# Shaping a nanobody against a ketosteroid isomerase-like protein

Start with a glutamate. It sits between two prolines on a loop of our target, a ketosteroid isomerase-like protein from the Terrabacteria group, and it is the lone acidic side chain in a largely nonpolar site.

Here is the target: MAATGPNLIEEFAKYFNSGDLDGLVSLYEGGAAFIPEPGTVLTDAAGLRAALQAFLDTKGTASIVSTTETVNGDLALTHSHWRIDIPGGGVLEHTSAEVTRRQADGTWRYVIDNPFGGAVLG

And here is the starting nanobody: EVQLVESGGGLVQPGGSLRLSCAASGFLFRLFAMSWVRQAPGKGLEWIGRIDDRGSTDYNPSLQSLVTISRDNSKNTLYLQMNSLRAEDTATYYCARISYLLGLMDYWGQGTTVTVSS

Structure prediction before any mutation:
């Protein structure tokens, strides 16, 4: 089901866990900013796709520990404590920061997605 | 481009001490966890330890009493202090950056060689 609320992380986890790259990409506006590591910003479609594929290449299972959201009109700031359990016992666990925007059809899409957003709060 | 340059290696007597440095550039050093790894001649890689962006450290239990990792974010420099050196500590020592996505060492320095010999 398309995201009808401002926090997209559960839909992200669903597509991630099914290996659905097209589903993941569908969560983003054209030209959305994606931060694959602190200090790097991607705004092109090919870059976004490659970065999302790198996340899928972990072969991990994503789970969402907790989220917060702040909505102001058609924009929302969300934070998600996410975890990826990787085959063989590895774990990725971080806090993200995302900005989403309400679309004309009432669904929401990412405009800025920083999976490691907690890391820059130094 | 990410660069890591180790220095401070050389010849040292058994029981001696040595401090290695790793100068970092091309990325926001203060935000990345960093690691040290060594390779003795003819051997595989041996993980020494890591230090996260907040300064918290984790060490190989077999080396924990001999090494201390620290960082100076104002100088973009990672350090490895080694004490009570033994012949078996002869190795090339590498610093490496830990990636956010996989927690893997994604960029490595060229290494600096430490020789412990009487």
């Amino acid at each position: 089901m398309a995201a009808t609320g401002p926090n997209l992380i559960e839909e992200f986890a669903k597509y991630f866990n099914s290996g659905d790259l097209d589903g993941l990409v569908s969560l983003y506006e054209g030209g959305a900013a994606f931060i694959p590591e602190p200090g790097t910003v991607l705004t092109d479609a090919a870059g976004l796709r490659a970065a999302l594929q790198a996340f899928l290449d972990t072969k991990g299972t994503a789970s969402i520990v907790s989220t917060t959201e702040t909505v102001n009109g058609d924009l929302a700031l969300t934070h998600s404590h996410w975890r990826i359990d990787i085959p063989g016992g590895g774990v990725l666990e971080h806090t993200s920061a995302e900005v989403t925007r309400r679309q004309a059809d009432g669904t929401w899409r990412y405009v800025i997605d920083n999976p490691f957003g907690g890391a820059v709060l130094g | 481009e990410v660069q890591l340059v180790e220095s401070g290696g050389g010849l040292v007597q058994p029981g001696g001490s040595l401090r290695l440095s790793c100068a970092a550039s091309g990325f926001l050093f203060r935000l990345f966890a960093m690691s040290w790894v060594r390779q003795a001649p003819g051997k595989g890689l041996e993980w020494i330890g890591r230090i996260d962006d907040r300064g918290s450290t984790d060490y190989n239990p077999s080396l924990q009493s001999l090494v201390t990792i620290s960082r100076d974010n104002s100088k973009n420099t990672l350090y490895l202090q080694m004490n009570s050196l033994r012949a078996e500590d002869t190795a090339t020592y590498y610093c490496a950056r830990i990636s956010y996505l996989l927690g893997l060492m994604d960029y490595w320095g060229q290494g600096t060689t430490v020789t412990v010999s009487s």

Nobody has measured affinity for these designs; every structure and outcome is a computed prediction. Numbering runs sequentially along each chain, without an antibody scheme.

In the binder's CDR1, Leu28 touches target Gly39, Leu31 meets target Pro38 and Val120, and Phe32 lies against Pro38 and our glutamate, Glu37. In CDR3, Arg97 forms a salt bridge with Glu37, while Asp106 holds a like charge near that glutamate. Binder Tyr100 contacts target Pro38, His94, Phe116 and Ala119, and binder Leu101 and Leu102 rest on a target helix.

We compare each mutant with the parent sequence, meaning the best design so far.

## Tyr100 to tryptophan

Tryptophan in place of Tyr100 is predicted to diminish binding. The tyrosine sits among target Pro38, His94, Phe116 and Ala119, whereas the mutant cannot be placed reliably. The larger indole may not fit there.

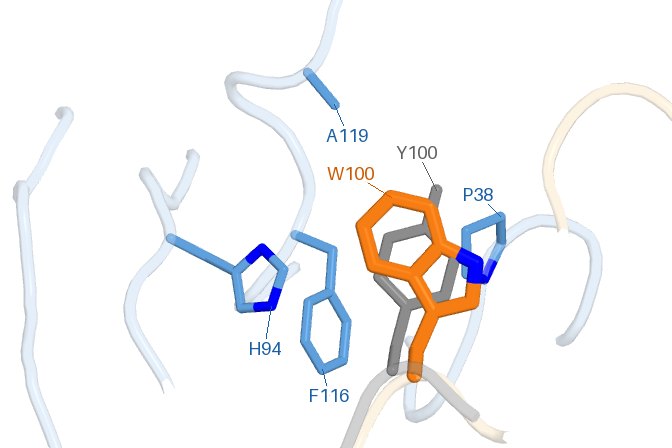
Tryptophan (orange) in place of Tyr100 (gray), with target Pro38, His94, Phe116 and Ala119 in blue. Dashes in these pictures mark polar contacts in a single prediction; only those that persist from model to model count as bonds in the text.

## Leu101 to valine

With valine in place of Leu101, predicted affinity is far lower. Leucine lies against Ala54 and Phe55 on the target helix, and no dependable complex emerges with valine. Its shorter side chain probably lacks the reach.

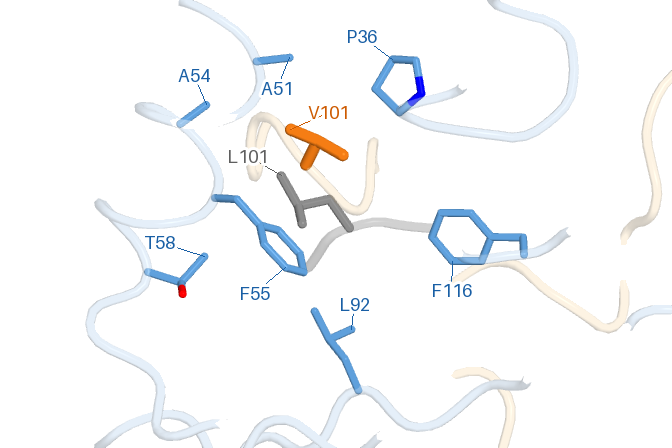
Valine in place of Leu101, near target Ala54 and Phe55.

## Tyr100 to threonine, Leu101 to valine

Now combine threonine in place of Tyr100 with valine in place of Leu101: predicted binding is greatly reduced. The ring beside target Phe116 and the leucine on the helix both go, and the binding mode becomes uncertain. Valine is costly alone, so threonine's share is unknown.

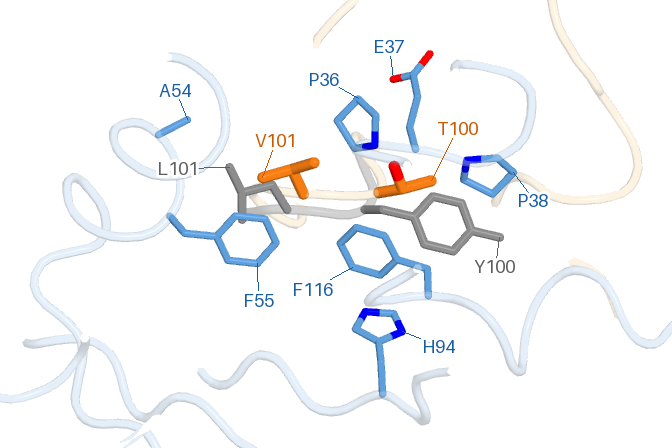
Thr100 and Val101 laid onto the parent's pose, with target Pro38, Phe55 and Phe116.

## Phe32 to isoleucine, Arg97 to tyrosine

Isoleucine in place of Phe32, with tyrosine in place of Arg97, is predicted to diminish binding sharply. Both original residues meet target Glu37, and Phe32 also covers Pro38. The mutant finds no convincing position, perhaps for want of the flat ring at 32, the charge at 97, or both.

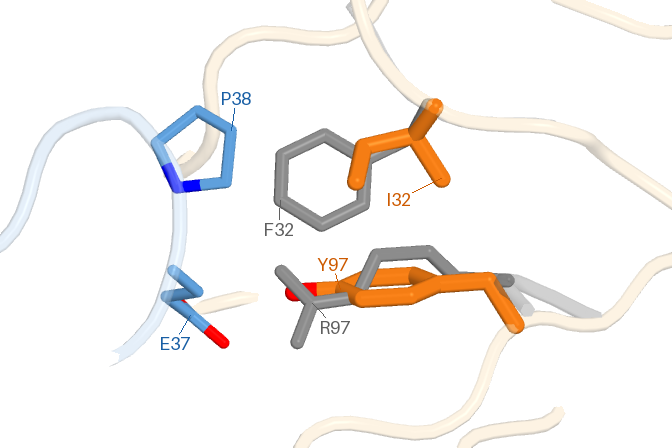
Ile32 and Tyr97 laid onto the parent's pose, with target Glu37 and Pro38.

## Leu102 to lysine

Put lysine in place of Leu102, and predicted affinity is much lower. Leucine leans on target Thr58; with lysine, the complex is too uncertain to read. Bringing a charge against this mostly nonpolar surface is a plausible cost.

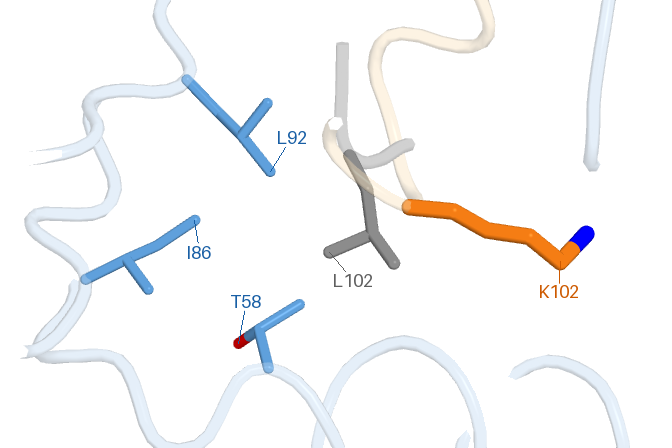
Lysine in place of Leu102, overlaid on the parent's pose beside target Thr58, Ile86 and Leu92.

## Asp53 to phenylalanine

Over in CDR2, phenylalanine in place of Asp53 leaves predicted binding greatly reduced. The aspartate only grazes target Ala119, yet the mutant has no reliable placement. So slight a contact does not explain the loss.

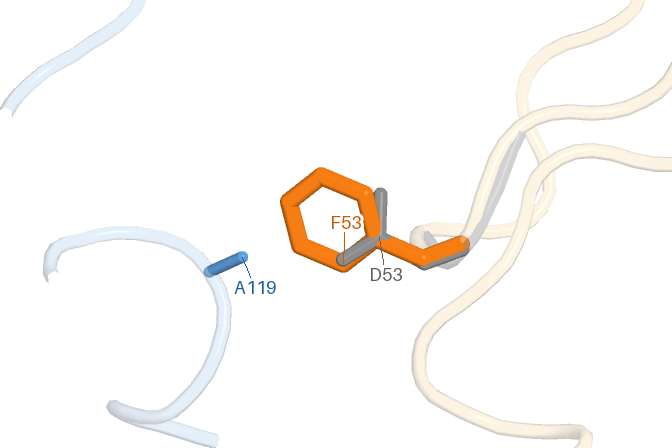
Phenylalanine in place of Asp53, overlaid on the parent's pose beside target Ala119.

## Tyr100 to methionine, Leu101 to tryptophan

With methionine in place of Tyr100 and tryptophan in place of Leu101, predicted affinity is far lower. We remove a ring beside target His94 and Phe116 and add a bulky one where leucine meets the helix. No trustworthy arrangement results, and either edit could be responsible.

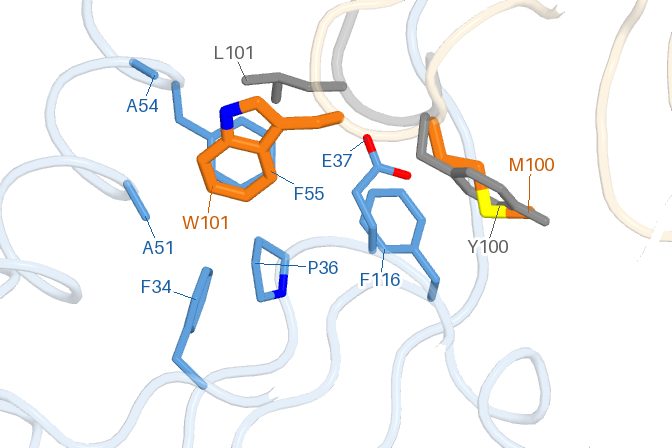
Binder Met100 and Trp101, with target Phe34, Phe55 and Phe116.

## Arg97 to serine

Serine in place of Arg97 is predicted to diminish binding severely. Short and neutral, serine cannot make the salt bridge to target Glu37, and the modelled complex becomes doubtful. Arginine may also be offsetting repulsion between Glu37 and binder Asp106.

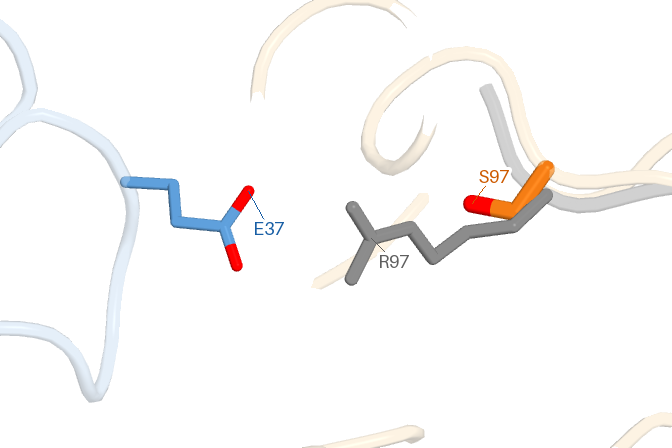
Serine in place of Arg97, laid onto the parent's pose beside target Glu37.

## Leu101 to glycine

For glycine in place of Leu101, predicted binding is greatly reduced. No side chain remains to meet target Ala54 and Phe55, and the nanobody has no settled position. Glycine may loosen CDR3 as well.

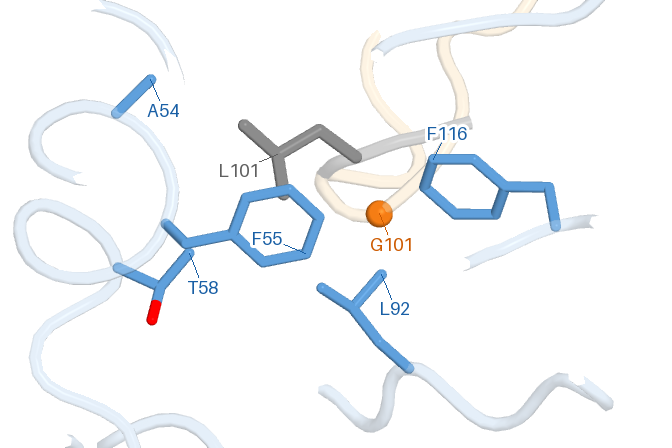
Glycine in place of Leu101, laid onto the parent's pose near target Ala54 and Phe55.

## Leu28 to tyrosine, Leu101 to methionine

Tyrosine in place of Leu28, with methionine in place of Leu101, is predicted to boost binding. Tyr28 keeps the contact with target Gly39 and adds Pro38 and Leu121. Met101 gives up target Ala54, keeps Phe55, and reaches Phe34, Pro36, Ala51 and Phe116. Nearby, binder Leu31 gains target Leu121, and binder Tyr100 gains target Glu37.

Methionine is long and flexible, with a polarizable sulfur that suits aromatic rings, so it plausibly threads between those phenylalanines. Tyrosine offers the proline a broad face. We cannot divide the credit, and both edits enter the parent sequence.

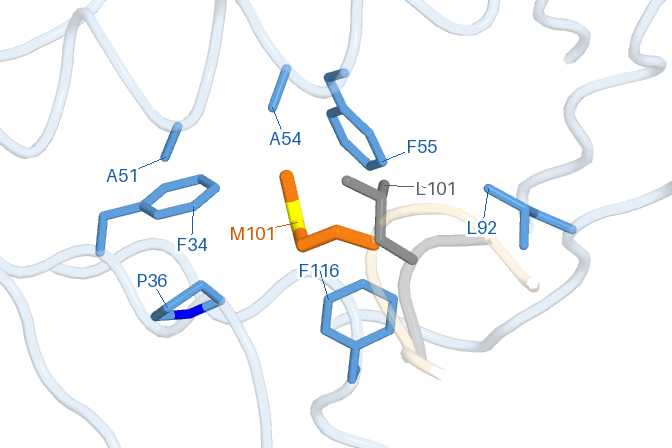
Methionine in place of Leu101, among target Phe34, Pro36, Ala51, Phe55 and Phe116.

## Phe32 to tryptophan, Tyr100 to isoleucine

With tryptophan in place of Phe32 and isoleucine in place of Tyr100, predicted affinity is much lower. Both original rings press on target Glu37 and Pro38, while the mutant's contacts cannot be assigned. Enlarging one ring and removing the other may spoil the fit around that loop.

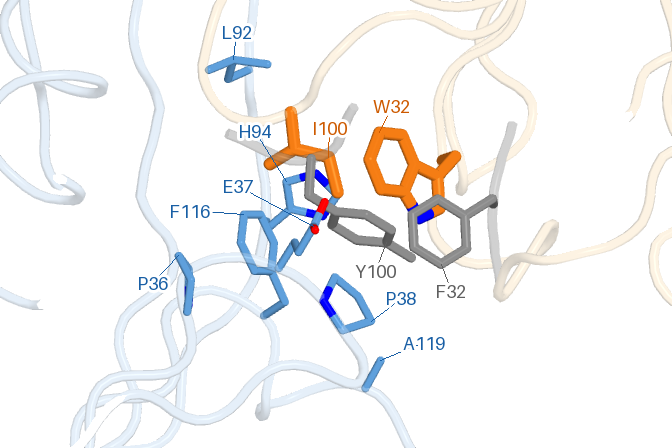
Binder Trp32 and Ile100, with target Glu37, Pro38, His94 and Phe116.

## Arg97 to lysine

Lysine in place of Arg97 is predicted to diminish binding. The salt bridge to target Glu37 survives, but binder Tyr28 loses target Pro38. Charge alone seems insufficient; arginine's reach and flat guanidinium group may hold the loop in a better position.

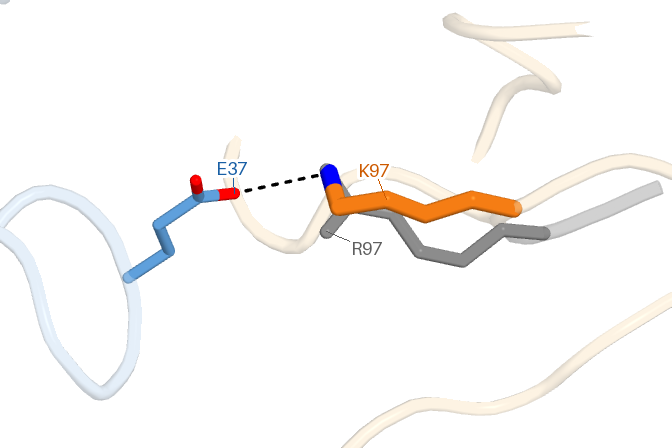
Lysine in place of Arg97, beside target Glu37.

## Tyr100 to phenylalanine, Gly103 to leucine

Take phenylalanine in place of Tyr100 and leucine in place of Gly103, and predicted binding is reduced. Phe100 retains the tyrosine's partners except target Ala119. Leu103 rests on target Ile86 and Leu92, where glycine only brushes Leu92. Meanwhile, binder Arg30 gains a hydrogen bond to the backbone of target Val120, and binder Phe32 loses target Pro38. Notice that new contacts need not make a better design.

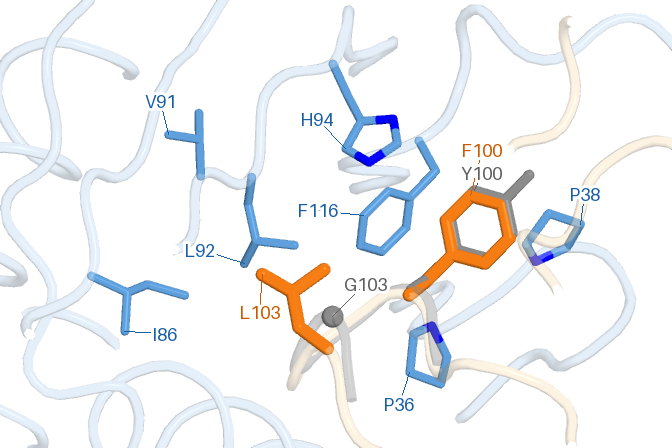
Binder Phe100 and Leu103, with target Ile86, Leu92, His94 and Phe116.

## Leu31 to tryptophan

Tryptophan in place of Leu31 leaves predicted binding essentially unchanged. It keeps target Pro38, Ala119 and Val120 but loses Leu121, and binder Tyr28 slips off Pro38. There appears to be room for bulk but no reward, so the parent sequence keeps leucine.

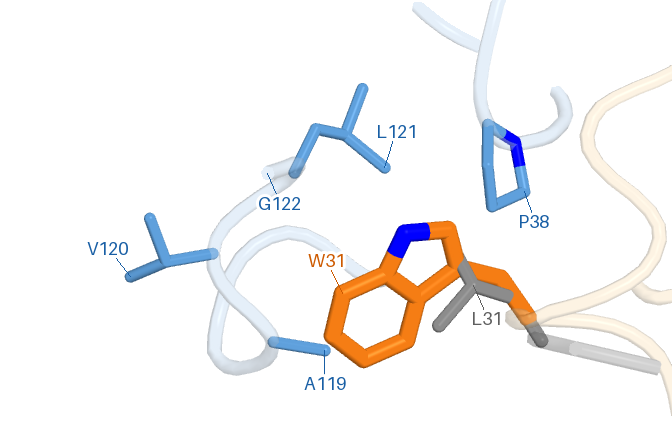
Tryptophan in place of Leu31, with target Pro38, Ala119, Val120 and Leu121.

## Met101 to valine

With valine in place of Met101, predicted affinity is far lower. Methionine reaches target Phe34, Phe55 and Phe116, whereas valine again yields no credible complex. Together with the glycine mutant, this suggests the position needs length.

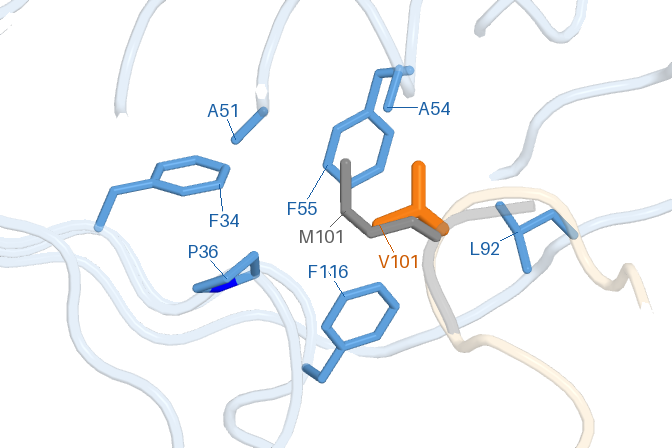
Valine in place of Met101, among target Phe34, Phe55 and Phe116.

## Leu102 to threonine

Put threonine in place of Leu102, and predicted affinity is higher. In the current parent sequence the leucine touches target Ala54; threonine sits against Thr58 instead. A compact, neutral side chain with both a methyl and a hydroxyl may match that target threonine better than leucine or lysine does. We carry this edit forward.

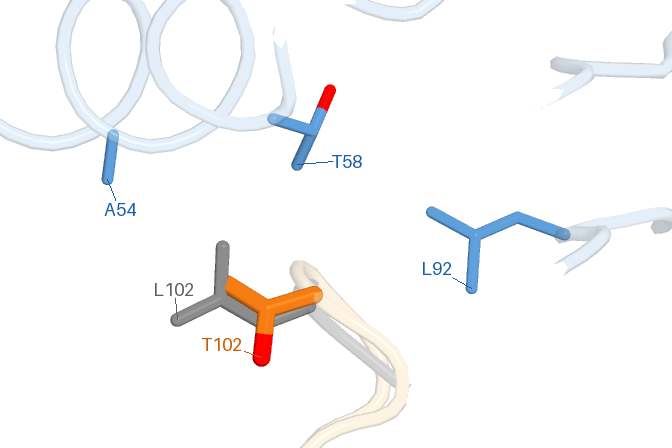
Threonine in place of Leu102, with target Ala54, Thr58 and Leu92.

## Gly103 to arginine

Arginine in place of Gly103 is predicted to diminish binding. It makes fuller contact with target Leu92 than glycine does, but binder Tyr100 loses target Ala119. That contact also disappears in the mutant carrying Leu103, so a large side chain here may shift CDR3.

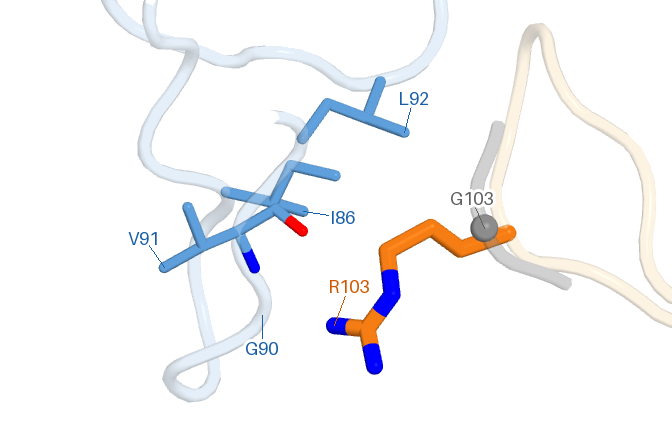
Arginine in place of Gly103, near target Ile86 and Leu92.

## Tyr28 to threonine, Tyr100 to phenylalanine

With threonine in place of Tyr28 and phenylalanine in place of Tyr100, predicted binding is reduced. Where Tyr28 covers target Pro38, Gly39 and Leu121, threonine makes no lasting contact. Phe100 again lacks target Ala119, and binder Arg30 loses its contact with target Leu121. Either edit may contribute.

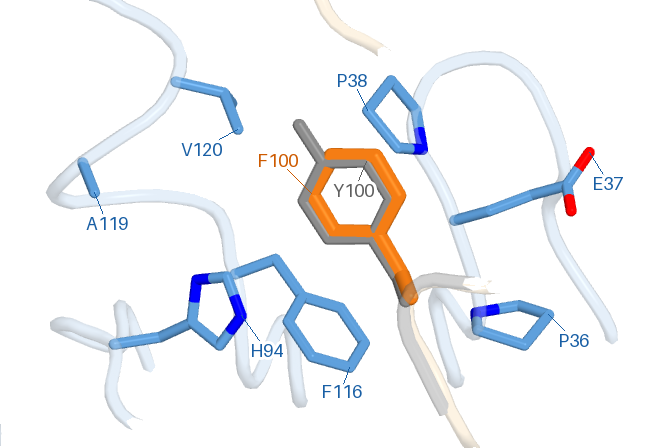
Phenylalanine in place of Tyr100, with target Pro38, His94, Phe116 and Ala119.

## Tyr28 to isoleucine, Leu31 to arginine

Isoleucine in place of Tyr28, with arginine in place of Leu31, leaves predicted affinity about the same. Both positions retain only target Pro38, between them giving up Gly39, Ala119, Val120 and Leu121, and binder Arg30 also loses Leu121. The contacts do not explain this tolerance. The parent sequence stays as it is.

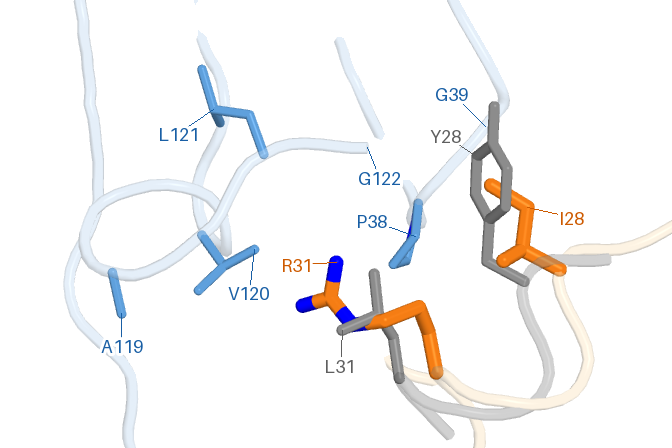
Binder Ile28 and Arg31, with target Pro38, Gly39, Val120 and Leu121.

## What this target wants

The best design overall carries tyrosine in place of Leu28, methionine in place of Leu101 and threonine in place of Leu102. Its predicted binding is greatly improved over the start, with moderate confidence in the modelled interface.

Here is its sequence: EVQLVESGGGLVQPGGSLRLSCAASGFYFRLFAMSWVRQAPGKGLEWIGRIDDRGSTDYNPSLQSLVTISRDNSKNTLYLQMNSLRAEDTATYYCARISYMTGLMDYWGQGTTVTVSS

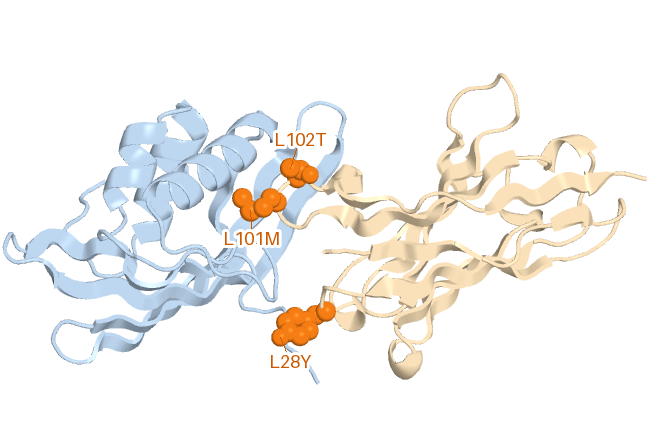
The whole final complex, target pale blue and binder pale orange, with binder Tyr28, Met101 and Thr102 as orange spheres.

So, back to the glutamate. The predictions favor a binder that pairs target Glu37 with arginine at 97 and sets the rings of Phe32 and Tyr100 against Glu37 and Pro38, although Phe32 is never edited alone. At binder position 101 they favor a long, flexible, nonpolar side chain that reaches the target's phenylalanines, followed by a small, neutral threonine at 102 and glycine at 103. Tyr28 and Leu31 extend the interface toward target Leu121, but these positions allow some alternatives.

The predictions argue against shortening the binder's side chain at 101, replacing Arg97 even with lysine, or putting tryptophan at 100, lysine at 102, phenylalanine at 53 or bulk at 103.